# Side-chain changes in a minibinder for a cyclic nucleotide-binding domain protein

The target is a cyclic nucleotide-binding domain protein from Eubacteriales.

Target sequence: MDKDENDSIIQALSKSALCKEFAQDELLSLLEENNTEIKKYEKGSFVFEEGDVPDRLYVLIYGLVEVSKLTFSGKKILITTIENPGDMFAEVYMFMGKSKYDMSAQTGEESLILSISSEFFENISYNTNALAAEKIRKNLMSIFAMKAYNLSGKVRLLGCGSIREKISLYLIENQTPSGEIAKNPSREELADYLNVTRPSLSRELGNMEKEGIIRLDGRKIVIVSQEKLEEYL

Starting binder sequence: MTEKELKEALKKLAEENEEIRKRLREARDNSTGDWREELKELLQMFESIFKKVVKYLPGMSERSAYKMAWDF

The two are predicted to dock like this:
Amino acid sequence: MDKDENDSIIQALSKSALCKEFAQDELLSLLEENNTEIKKYEKGSFVFEEGDVPDRLYVLIYGLVEVSKLTFSGKKILITTIENPGDMFAEVYMFMGKSKYDMSAQTGEESLILSISSEFFENISYNTNALAAEKIRKNLMSIFAMKAYNLSGKVRLLGCGSIREKISLYLIENQTPSGEIAKNPSREELADYLNVTRPSLSRELGNMEKEGIIRLDGRKIVIVSQEKLEEYL
Amino acid sequence: MTEKELKEALKKLAEENEEIRKRLREARDNSTGDWREELKELLQMFESIFKKVVKYLPGMSERSAYKMAWDF
């Protein structure tokens, strides 16, 4: 492993939620761990497949990983992509003690991926200093608390009876203080998030604009009447 | 199950999940006991909630259900 790759690894880890607030010597110490593996994957390589035994978590250093599921009918459905340096994945399977993966992870381009075996976490007090171990524990709890928060919001959203109710809840939860929306997903991305069709989303957004509730400017959605938006909740 | 009853059931599941979030934040702020075993327990409870959600939403697309499971 050359110095350029070592610098890429440090930069990606410093961006990771796992290594939040790590000092550089703590990052270097993690890289020296016997339980830490760094592997380069060619495009199309499997990081893990359905049926493999989960025994580690992964952190993307660079590249792209596609997560897919085989349906009962044998169709392969792309679930998500992992493409940001420092993104962690598959940790839930490991910490939950799952017996096997029920999804596959395959590279969509040349990728460098760090992995940490479950043994590291089982022996964390022996393998790392008390301050670094405490940072790892706190970081993991924060990561999973945020995941739980996000799931709660999505469950309430999916339980809404109407498209307008779903849109209204989404806009309220994602607005900035100015009434603009912090992120501007494509209509396809938003429709998928809300579990509605793109045509029905577009039609309802248009109706809401005509009613003076929102203003549309390309992808951008701006709340015009907070009062009217909240009426539909 | 009526639409209104389904909506209430899903809201209650989201509230149960919020309690899991609170326990995770408490575990973050208070270093006691075997945090790995508590995390395993909380993740198993979290998965149980997710499975109930999928069961209660038969109209949910197959992709959306799998994506929600992954986002977990």

All structures and changes in binding described here are computed predictions, not measurements.

## Trial 1: p.Val53Ala

Val53, in the binder's second helix, rests against target Val155. The p.Val53Ala variant is predicted to bind about as strongly as the parent, meaning the best design so far, here the starting sequence. Alanine only grazes Val155, suggesting that this hydrophobic contact contributes little. The parent is retained.

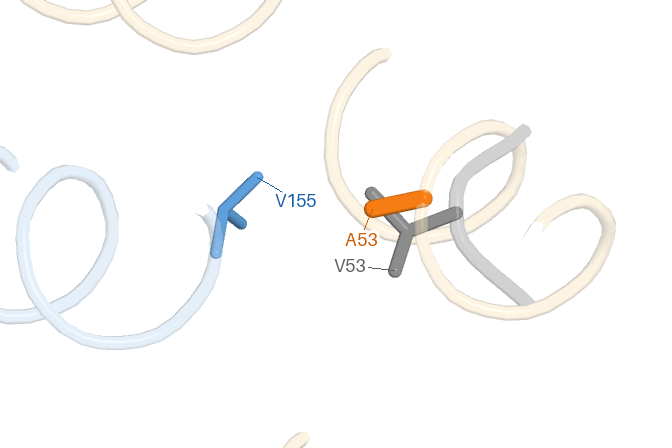
The p.Val53Ala mutation beside target Val155, with the old side chain gray, the new one orange and the target's residues blue. Dashes in these pictures mark polar contacts in a single prediction; some don't hold up in repeat predictions, and the text doesn't count them.

## Trial 2: p.Asn30Phe + p.Gln44Met

Loop residue Asn30 brushes target Arg137, and Gln44 in helix 2 brushes target Met96. The pair appears to have no effect on predicted binding. Phe30 makes a backbone hydrogen bond to Arg137 and Met44 settles against Met96, but these closer contacts seem to add little. Neither mutation is kept.

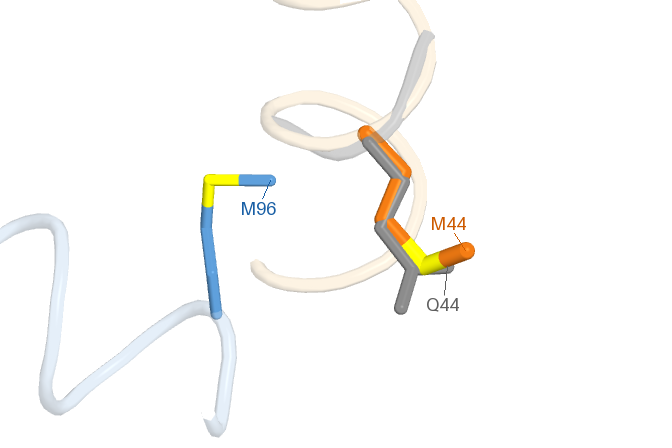
The p.Gln44Met mutation beside target Met96.

## Trial 3: p.Asn17Gln + p.Ala27Asp

In helix 1, Asn17 hydrogen-bonds to the target's Ser152 and Ala148 backbone. Ala27 touches target Met141 and bonds through its backbone to target Arg137. The prediction for this pair is much weaker binding, and the parent stays.

No reliable complex emerges. Glutamine may be too long for asparagine's hydrogen bonds, or aspartate's charge may sit poorly against methionine; the trial cannot separate the two.

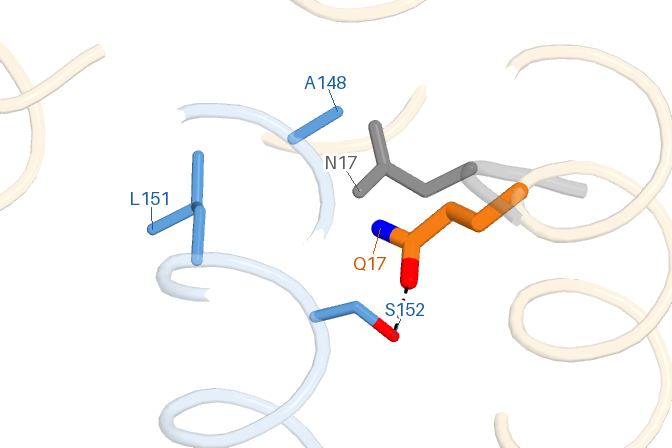
The p.Asn17Gln mutation with target Ala148, Leu151 and Ser152.

## Trial 4: p.Arg28Lys + p.Trp70Phe

Arg28 in helix 1 lies along target Lys138, Met141 and Ser142. Trp70 in helix 3 sits among target Val67, Ile79, Thr80, Phe89 and Met103. In the model, the variant seems to bind about as strongly as the parent, which is retained.

Lys28 preserves the charge and hydrogen-bonds to Ser142. Phe70 exchanges target Ile79 and Phe89 for Ile82 and Tyr93, so a smaller aromatic ring apparently also suits this pocket.

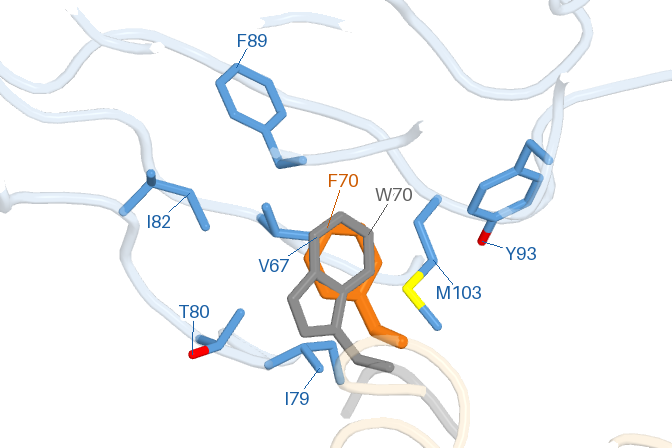
The p.Trp70Phe mutation among target Val67, Ile79, Thr80, Ile82, Phe89, Tyr93 and Met103.

## Trial 5: p.Leu24Glu + p.Arg28Leu

Leu24 covers target Phe144 and Ala145, while Arg28, a turn further along helix 1, meets target Lys138, Met141 and Ser142. The mutations appear to impair predicted binding severely and are discarded.

The binder can no longer be placed with confidence. Burying glutamate against a nonpolar patch is a plausible cause, although losing arginine's long polar side chain may contribute.

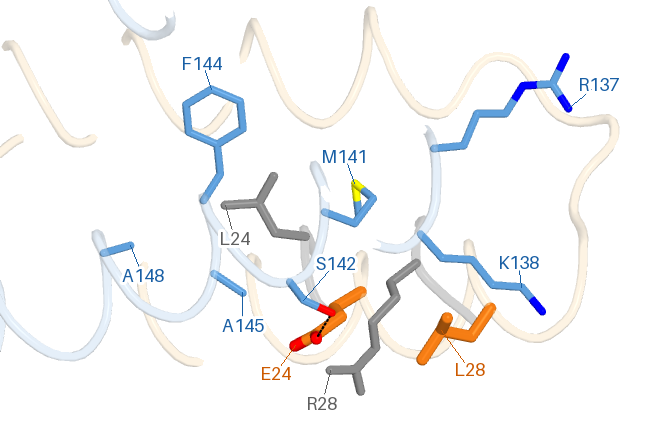
The p.Leu24Glu + p.Arg28Leu pair with target Lys138, Met141, Ser142, Phe144 and Ala145.

## Trial 6: p.Leu39Ala + p.Arg63Gln

Leu39 in helix 2 contacts target Phe95, Met141 and Phe144. Arg63 in helix 3 touches target Ile77, bonds to the target backbone at Leu78 and Ile79, and forms a salt bridge with target Asp192. Computed binding is essentially unchanged, and the parent stands.

Ala39 still reaches Met141 and Phe144, while binder Trp35 picks up Phe95, perhaps compensating. Gln63 keeps only the Ile77 and Leu78 contacts, which suggests that the salt bridge is dispensable.

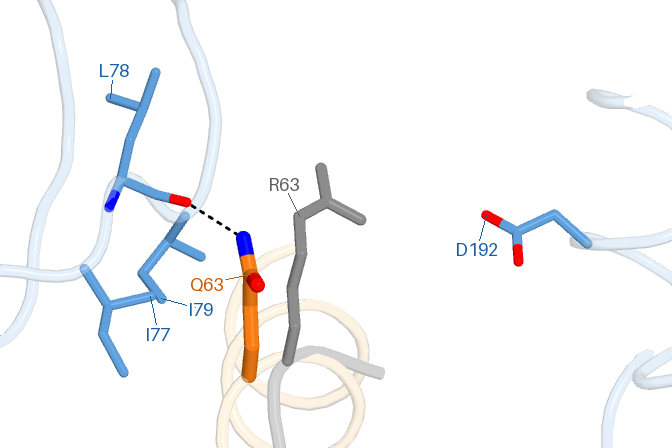
The p.Arg63Gln mutation with target Ile77, Leu78, Ile79 and Asp192.

## Trial 7: p.Arg28Lys + p.Leu39Lys

Arg28 and Leu39 both touch target Met141, with Leu39 also against target Phe95 and Phe144. The variant is predicted to bind far less strongly than the parent and is dropped.

Its bound arrangement is uncertain. Since Lys28 is tolerated in trial 4, suspicion falls on Lys39, which would bring a charge into a hydrophobic cluster.

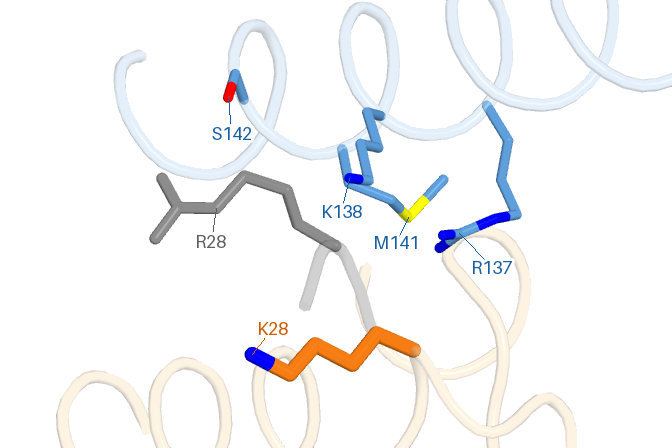
The p.Arg28Lys mutation laid onto the parent's pose, with target Arg137, Lys138, Met141 and Ser142.

## Trial 8: p.Leu10Met

Leu10 in helix 1 touches target Val155 and Gly159. The mutation appears to improve predicted binding, and this variant becomes the parent.

Met10 keeps both contacts and adds target Leu158, probably because its unbranched, flexible chain reaches further. Shifts elsewhere may also count: binder Asp71 gains a backbone hydrogen bond to target Lys147, and binder Lys51 no longer lies near the like charge of target Lys98.

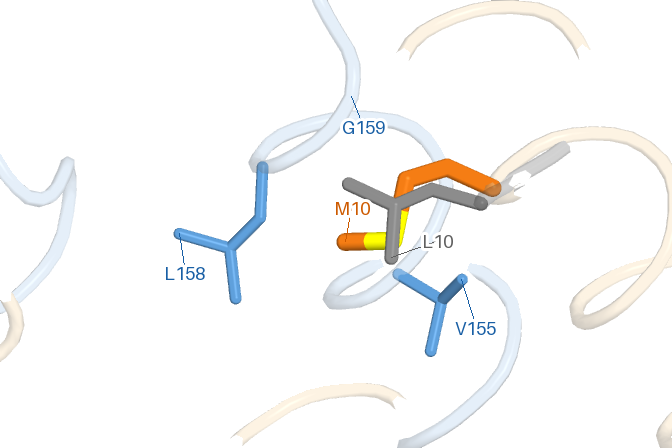
The p.Leu10Met mutation with target Val155, Leu158 and Gly159.

## Trial 9: p.Lys7Arg + p.Glu62Gly

Lys7 in helix 1 forms a salt bridge with target Glu165, while Glu62 in helix 3 skims target Thr71 and Ile77. The pair looks neutral for modelled binding and is not kept. Arg7 preserves the salt bridge, and Gly62 gives up contacts that were probably too slight to matter.

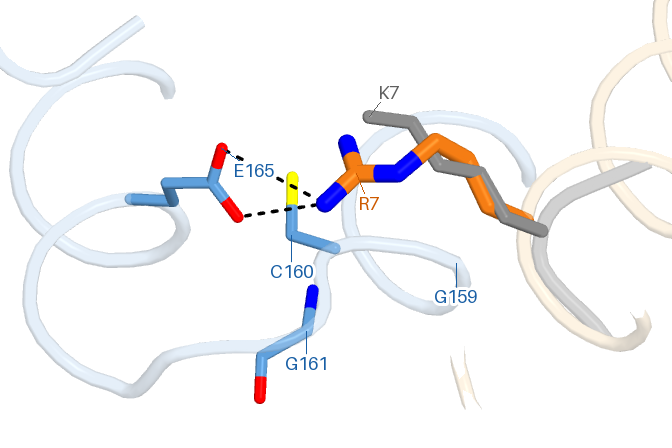
The p.Lys7Arg mutation with target Gly159, Cys160, Gly161 and Glu165.

## Trial 10: p.Ala27Leu

Ala27 lies against target Met141, its backbone bonded to target Arg137. The variant is expected to bind about as strongly as the parent, which remains in place. Leu27 makes the same contacts, so there seems to be room for a larger nonpolar side chain but no reward for it.

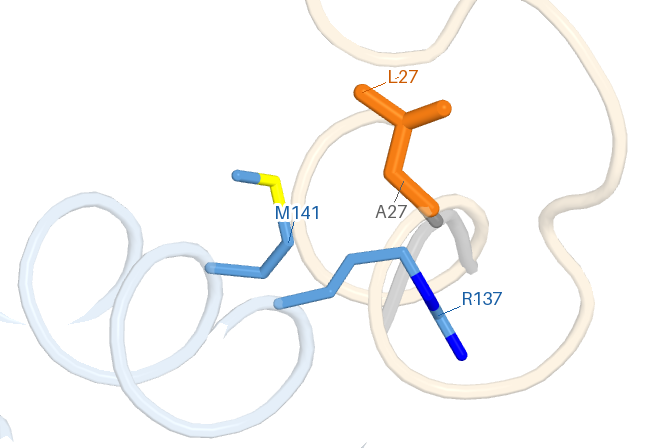
The p.Ala27Leu mutation with target Arg137 and Met141.

## Trial 11: p.Phe46Ala

Phe46 in helix 2 leans on target Ala148. Removing its ring appears to have no effect on predicted binding, and the parent is unchanged. Ala46 makes no lasting contact with the target, implying that the phenylalanine, despite its size, offers little net benefit.

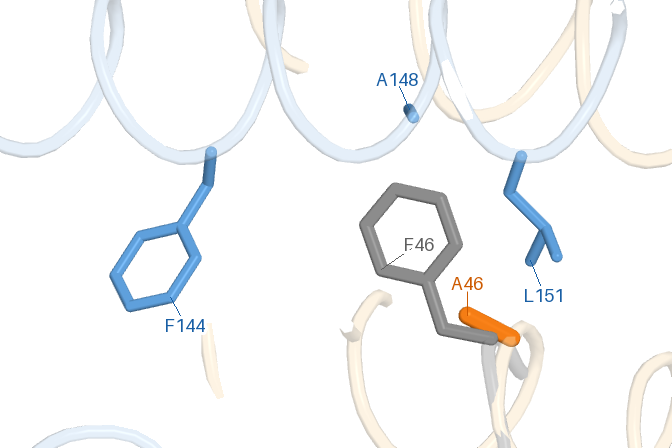
The p.Phe46Ala mutation with target Phe144, Ala148 and Leu151.

## Trial 12: p.Lys11Glu + p.Phe46Asn

Lys11 in helix 1 has no consistent partner on the target, and Phe46 touches target Ala148. The prediction is stronger binding, and both mutations join Met10 in the new parent.

Glu11 forms a salt bridge with target Arg156, whereas Asn46 only grazes target Leu151. Reversing the charge near an arginine is an appealing explanation, but neither mutation is tested alone.

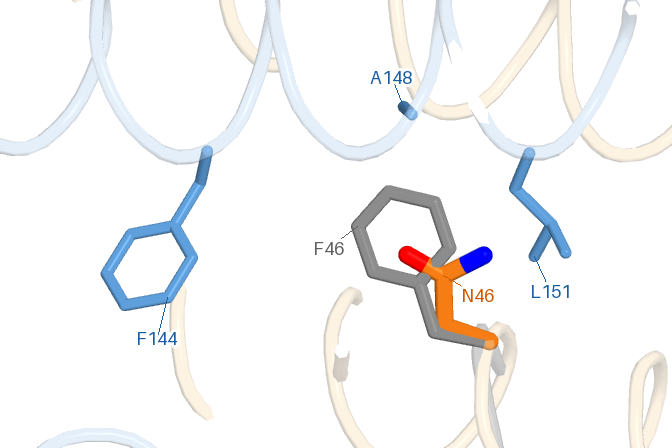
The p.Phe46Asn mutation with target Phe144, Ala148 and Leu151.

## Trial 13: p.Ala27Leu

In the new parent, Ala27 still contacts target Arg137 and Met141. The variant seems, by computation, to bind about as strongly as this parent and is not adopted. Leu27 retains both contacts. Binder Glu18 gains a salt bridge to target Arg156 and binder Trp35 reaches target Phe95, without evident benefit.

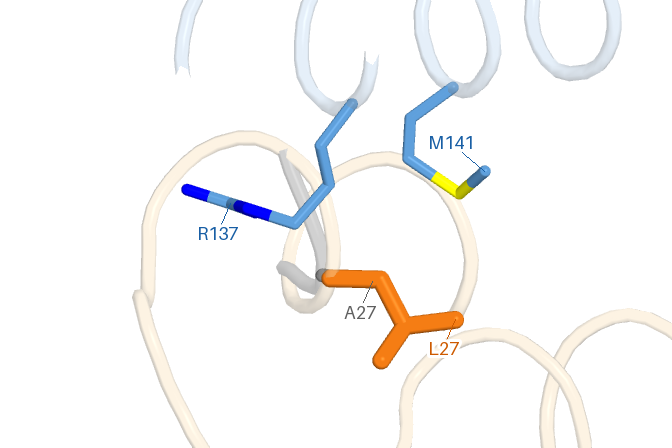
The p.Ala27Leu mutation beside target Arg137 and Met141.

## Trial 14: p.Lys40Ser

Lys40 in helix 2 lies across target Met96. The mutation appears to impair predicted binding greatly and is rejected.

No dependable bound structure results, and one lost contact hardly explains so large an effect. Serine lacks lysine's long aliphatic stem and favors helices less, so both packing and helix stability might suffer.

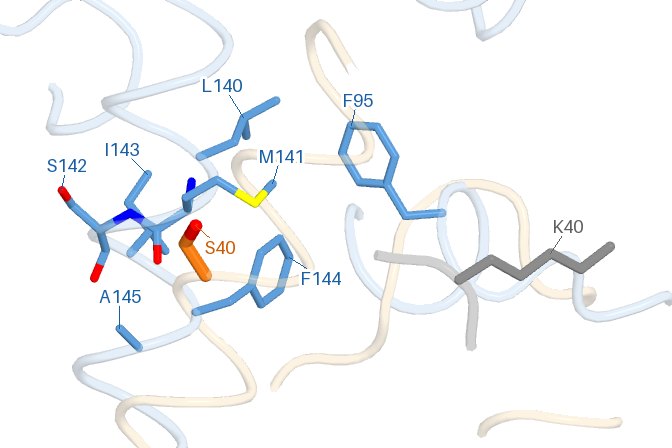
The p.Lys40Ser mutation laid onto the parent's pose, with target Phe95 and Leu140 through Ala145.

## Trial 15: p.Ser31Pro + p.Asn46Ala

Loop residue Ser31 lightly touches target Arg137, as Asn46 does target Leu151. Together the mutations seem to hurt modelled binding, and the parent stays.

Pro31 presses against Arg137, Ala46 loses touch with the target, and binder Glu18 loses its hydrogen bond to target Ser152. Proline may constrain the loop and shift helix 1, though a contribution from position 46 cannot be excluded.

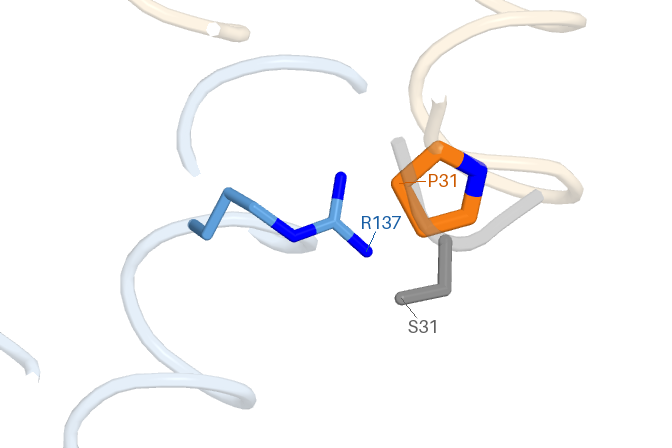
The p.Ser31Pro mutation beside target Arg137.

## Trial 16: p.Leu39Pro

Leu39 sits among target Phe95, Met141 and Phe144. The variant is predicted to bind far less strongly than the parent and is set aside.

Pro39 keeps Met141 and Phe144, just as the tolerated alanine does in trial 6, so losing Phe95 is an insufficient explanation. More likely proline, which lacks a backbone amide hydrogen, distorts helix 2. Several helix 1 contacts also disappear.

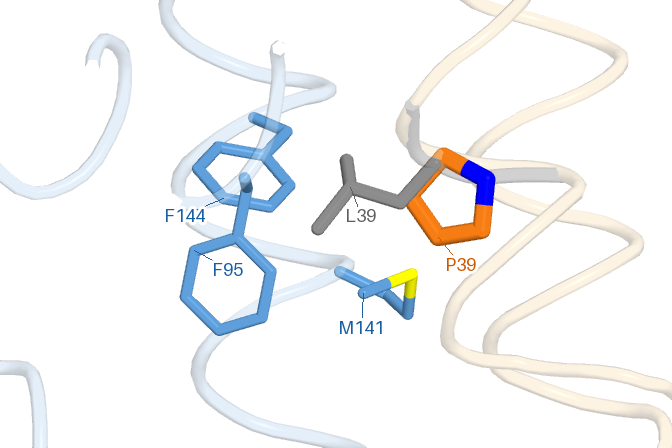
The p.Leu39Pro mutation with target Phe95, Met141 and Phe144.

## Trial 17: p.Trp35Tyr + p.Phe72Tyr

Trp35 in helix 2 nestles against target Arg137, Leu140 and Met141, and the terminal Phe72 touches target Lys147. The pair appears to weaken predicted binding sharply and is not carried forward.

The model finds no convincing placement. Tyrosine may fill the tryptophan site poorly, or either new hydroxyl may lack a partner; neither mutation can be singled out.

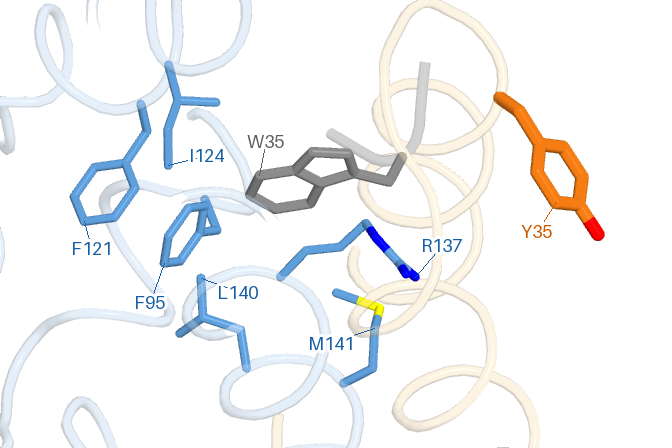
The p.Trp35Tyr mutation laid onto the parent's pose, with target Phe95, Phe121, Ile124, Arg137, Leu140 and Met141.

## Trial 18: p.Leu24Phe + p.Trp70Phe

Leu24 covers target Phe144 and Ala145, while Trp70 occupies the target pocket of Val67, Ile79, Thr80, Phe89, Tyr93 and Met103. The predicted effect on binding is neutral, and the parent is retained.

Phe24 adds target Met141 and Ala148, and Phe70 relinquishes Ile79 and Phe89. Both sites may simply accept other hydrophobic residues, or a gain may offset a loss.

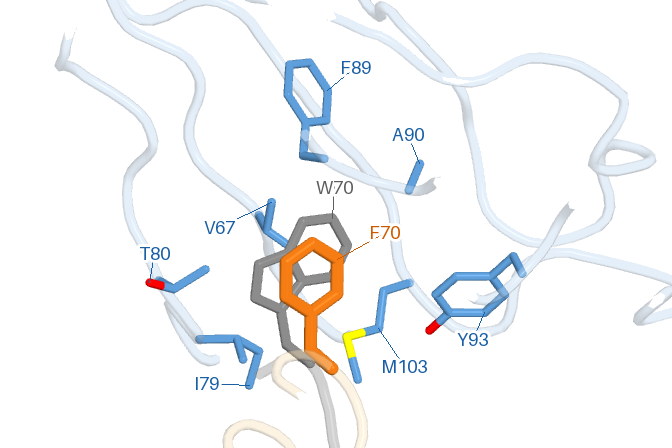
The p.Trp70Phe mutation among target Val67, Ile79, Thr80, Phe89, Tyr93 and Met103.

## What the target wants from a binder

The best design overall is that of trial 12, carrying p.Leu10Met + p.Lys11Glu + p.Phe46Asn. It is predicted to bind far better than the starting design, and its interface is modelled with confidence.

Final binder sequence: MTEKELKEAMEKLAEENEEIRKRLREARDNSTGDWREELKELLQMNESIFKKVVKYLPGMSERSAYKMAWDF

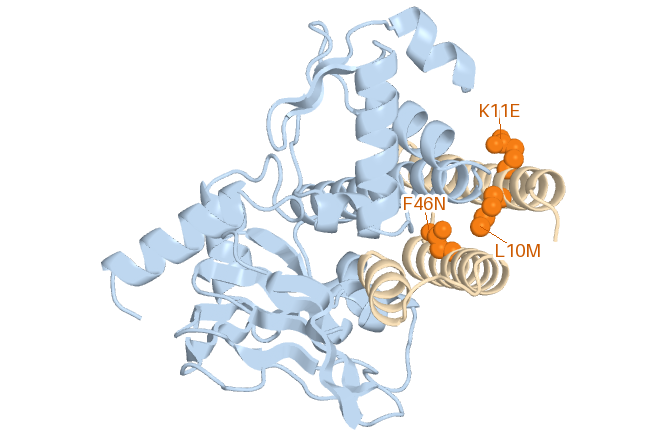
The whole final complex, with the target pale blue, the binder pale orange and side chains that differ from the start as orange spheres.

The predictions favor a hydrophobic core in which binder Leu24, Trp35, Leu39 and Leu43 cover the target surface around Phe95, Met141 and Phe144. Beside it, binder Lys40 lies on target Met96 and is best retained. A separate target pocket around Val67 and Met103 takes an aromatic ring from binder position 70, either tryptophan or phenylalanine.

Along helix 1, the predictions favor methionine at position 10 against target Val155, and glutamate at 11 facing target Arg156, the latter tested only together with asparagine at 46 in helix 2. Either lysine or arginine at binder position 7 pairs with target Glu165. Binder Asn17 supplies hydrogen bonds that are probably worth preserving.

Size is often negotiable: variants with alanine at binder position 39 or 53, leucine at 27 or phenylalanine at 24 hold their predicted binding. The predictions argue against proline at 39 and serine at 40. Less certainly, because the evidence comes from paired mutations, they also discourage proline at 31, tyrosines at 35 and 72, and charged side chains at 24, 27 or 39, where the target presents a largely nonpolar face.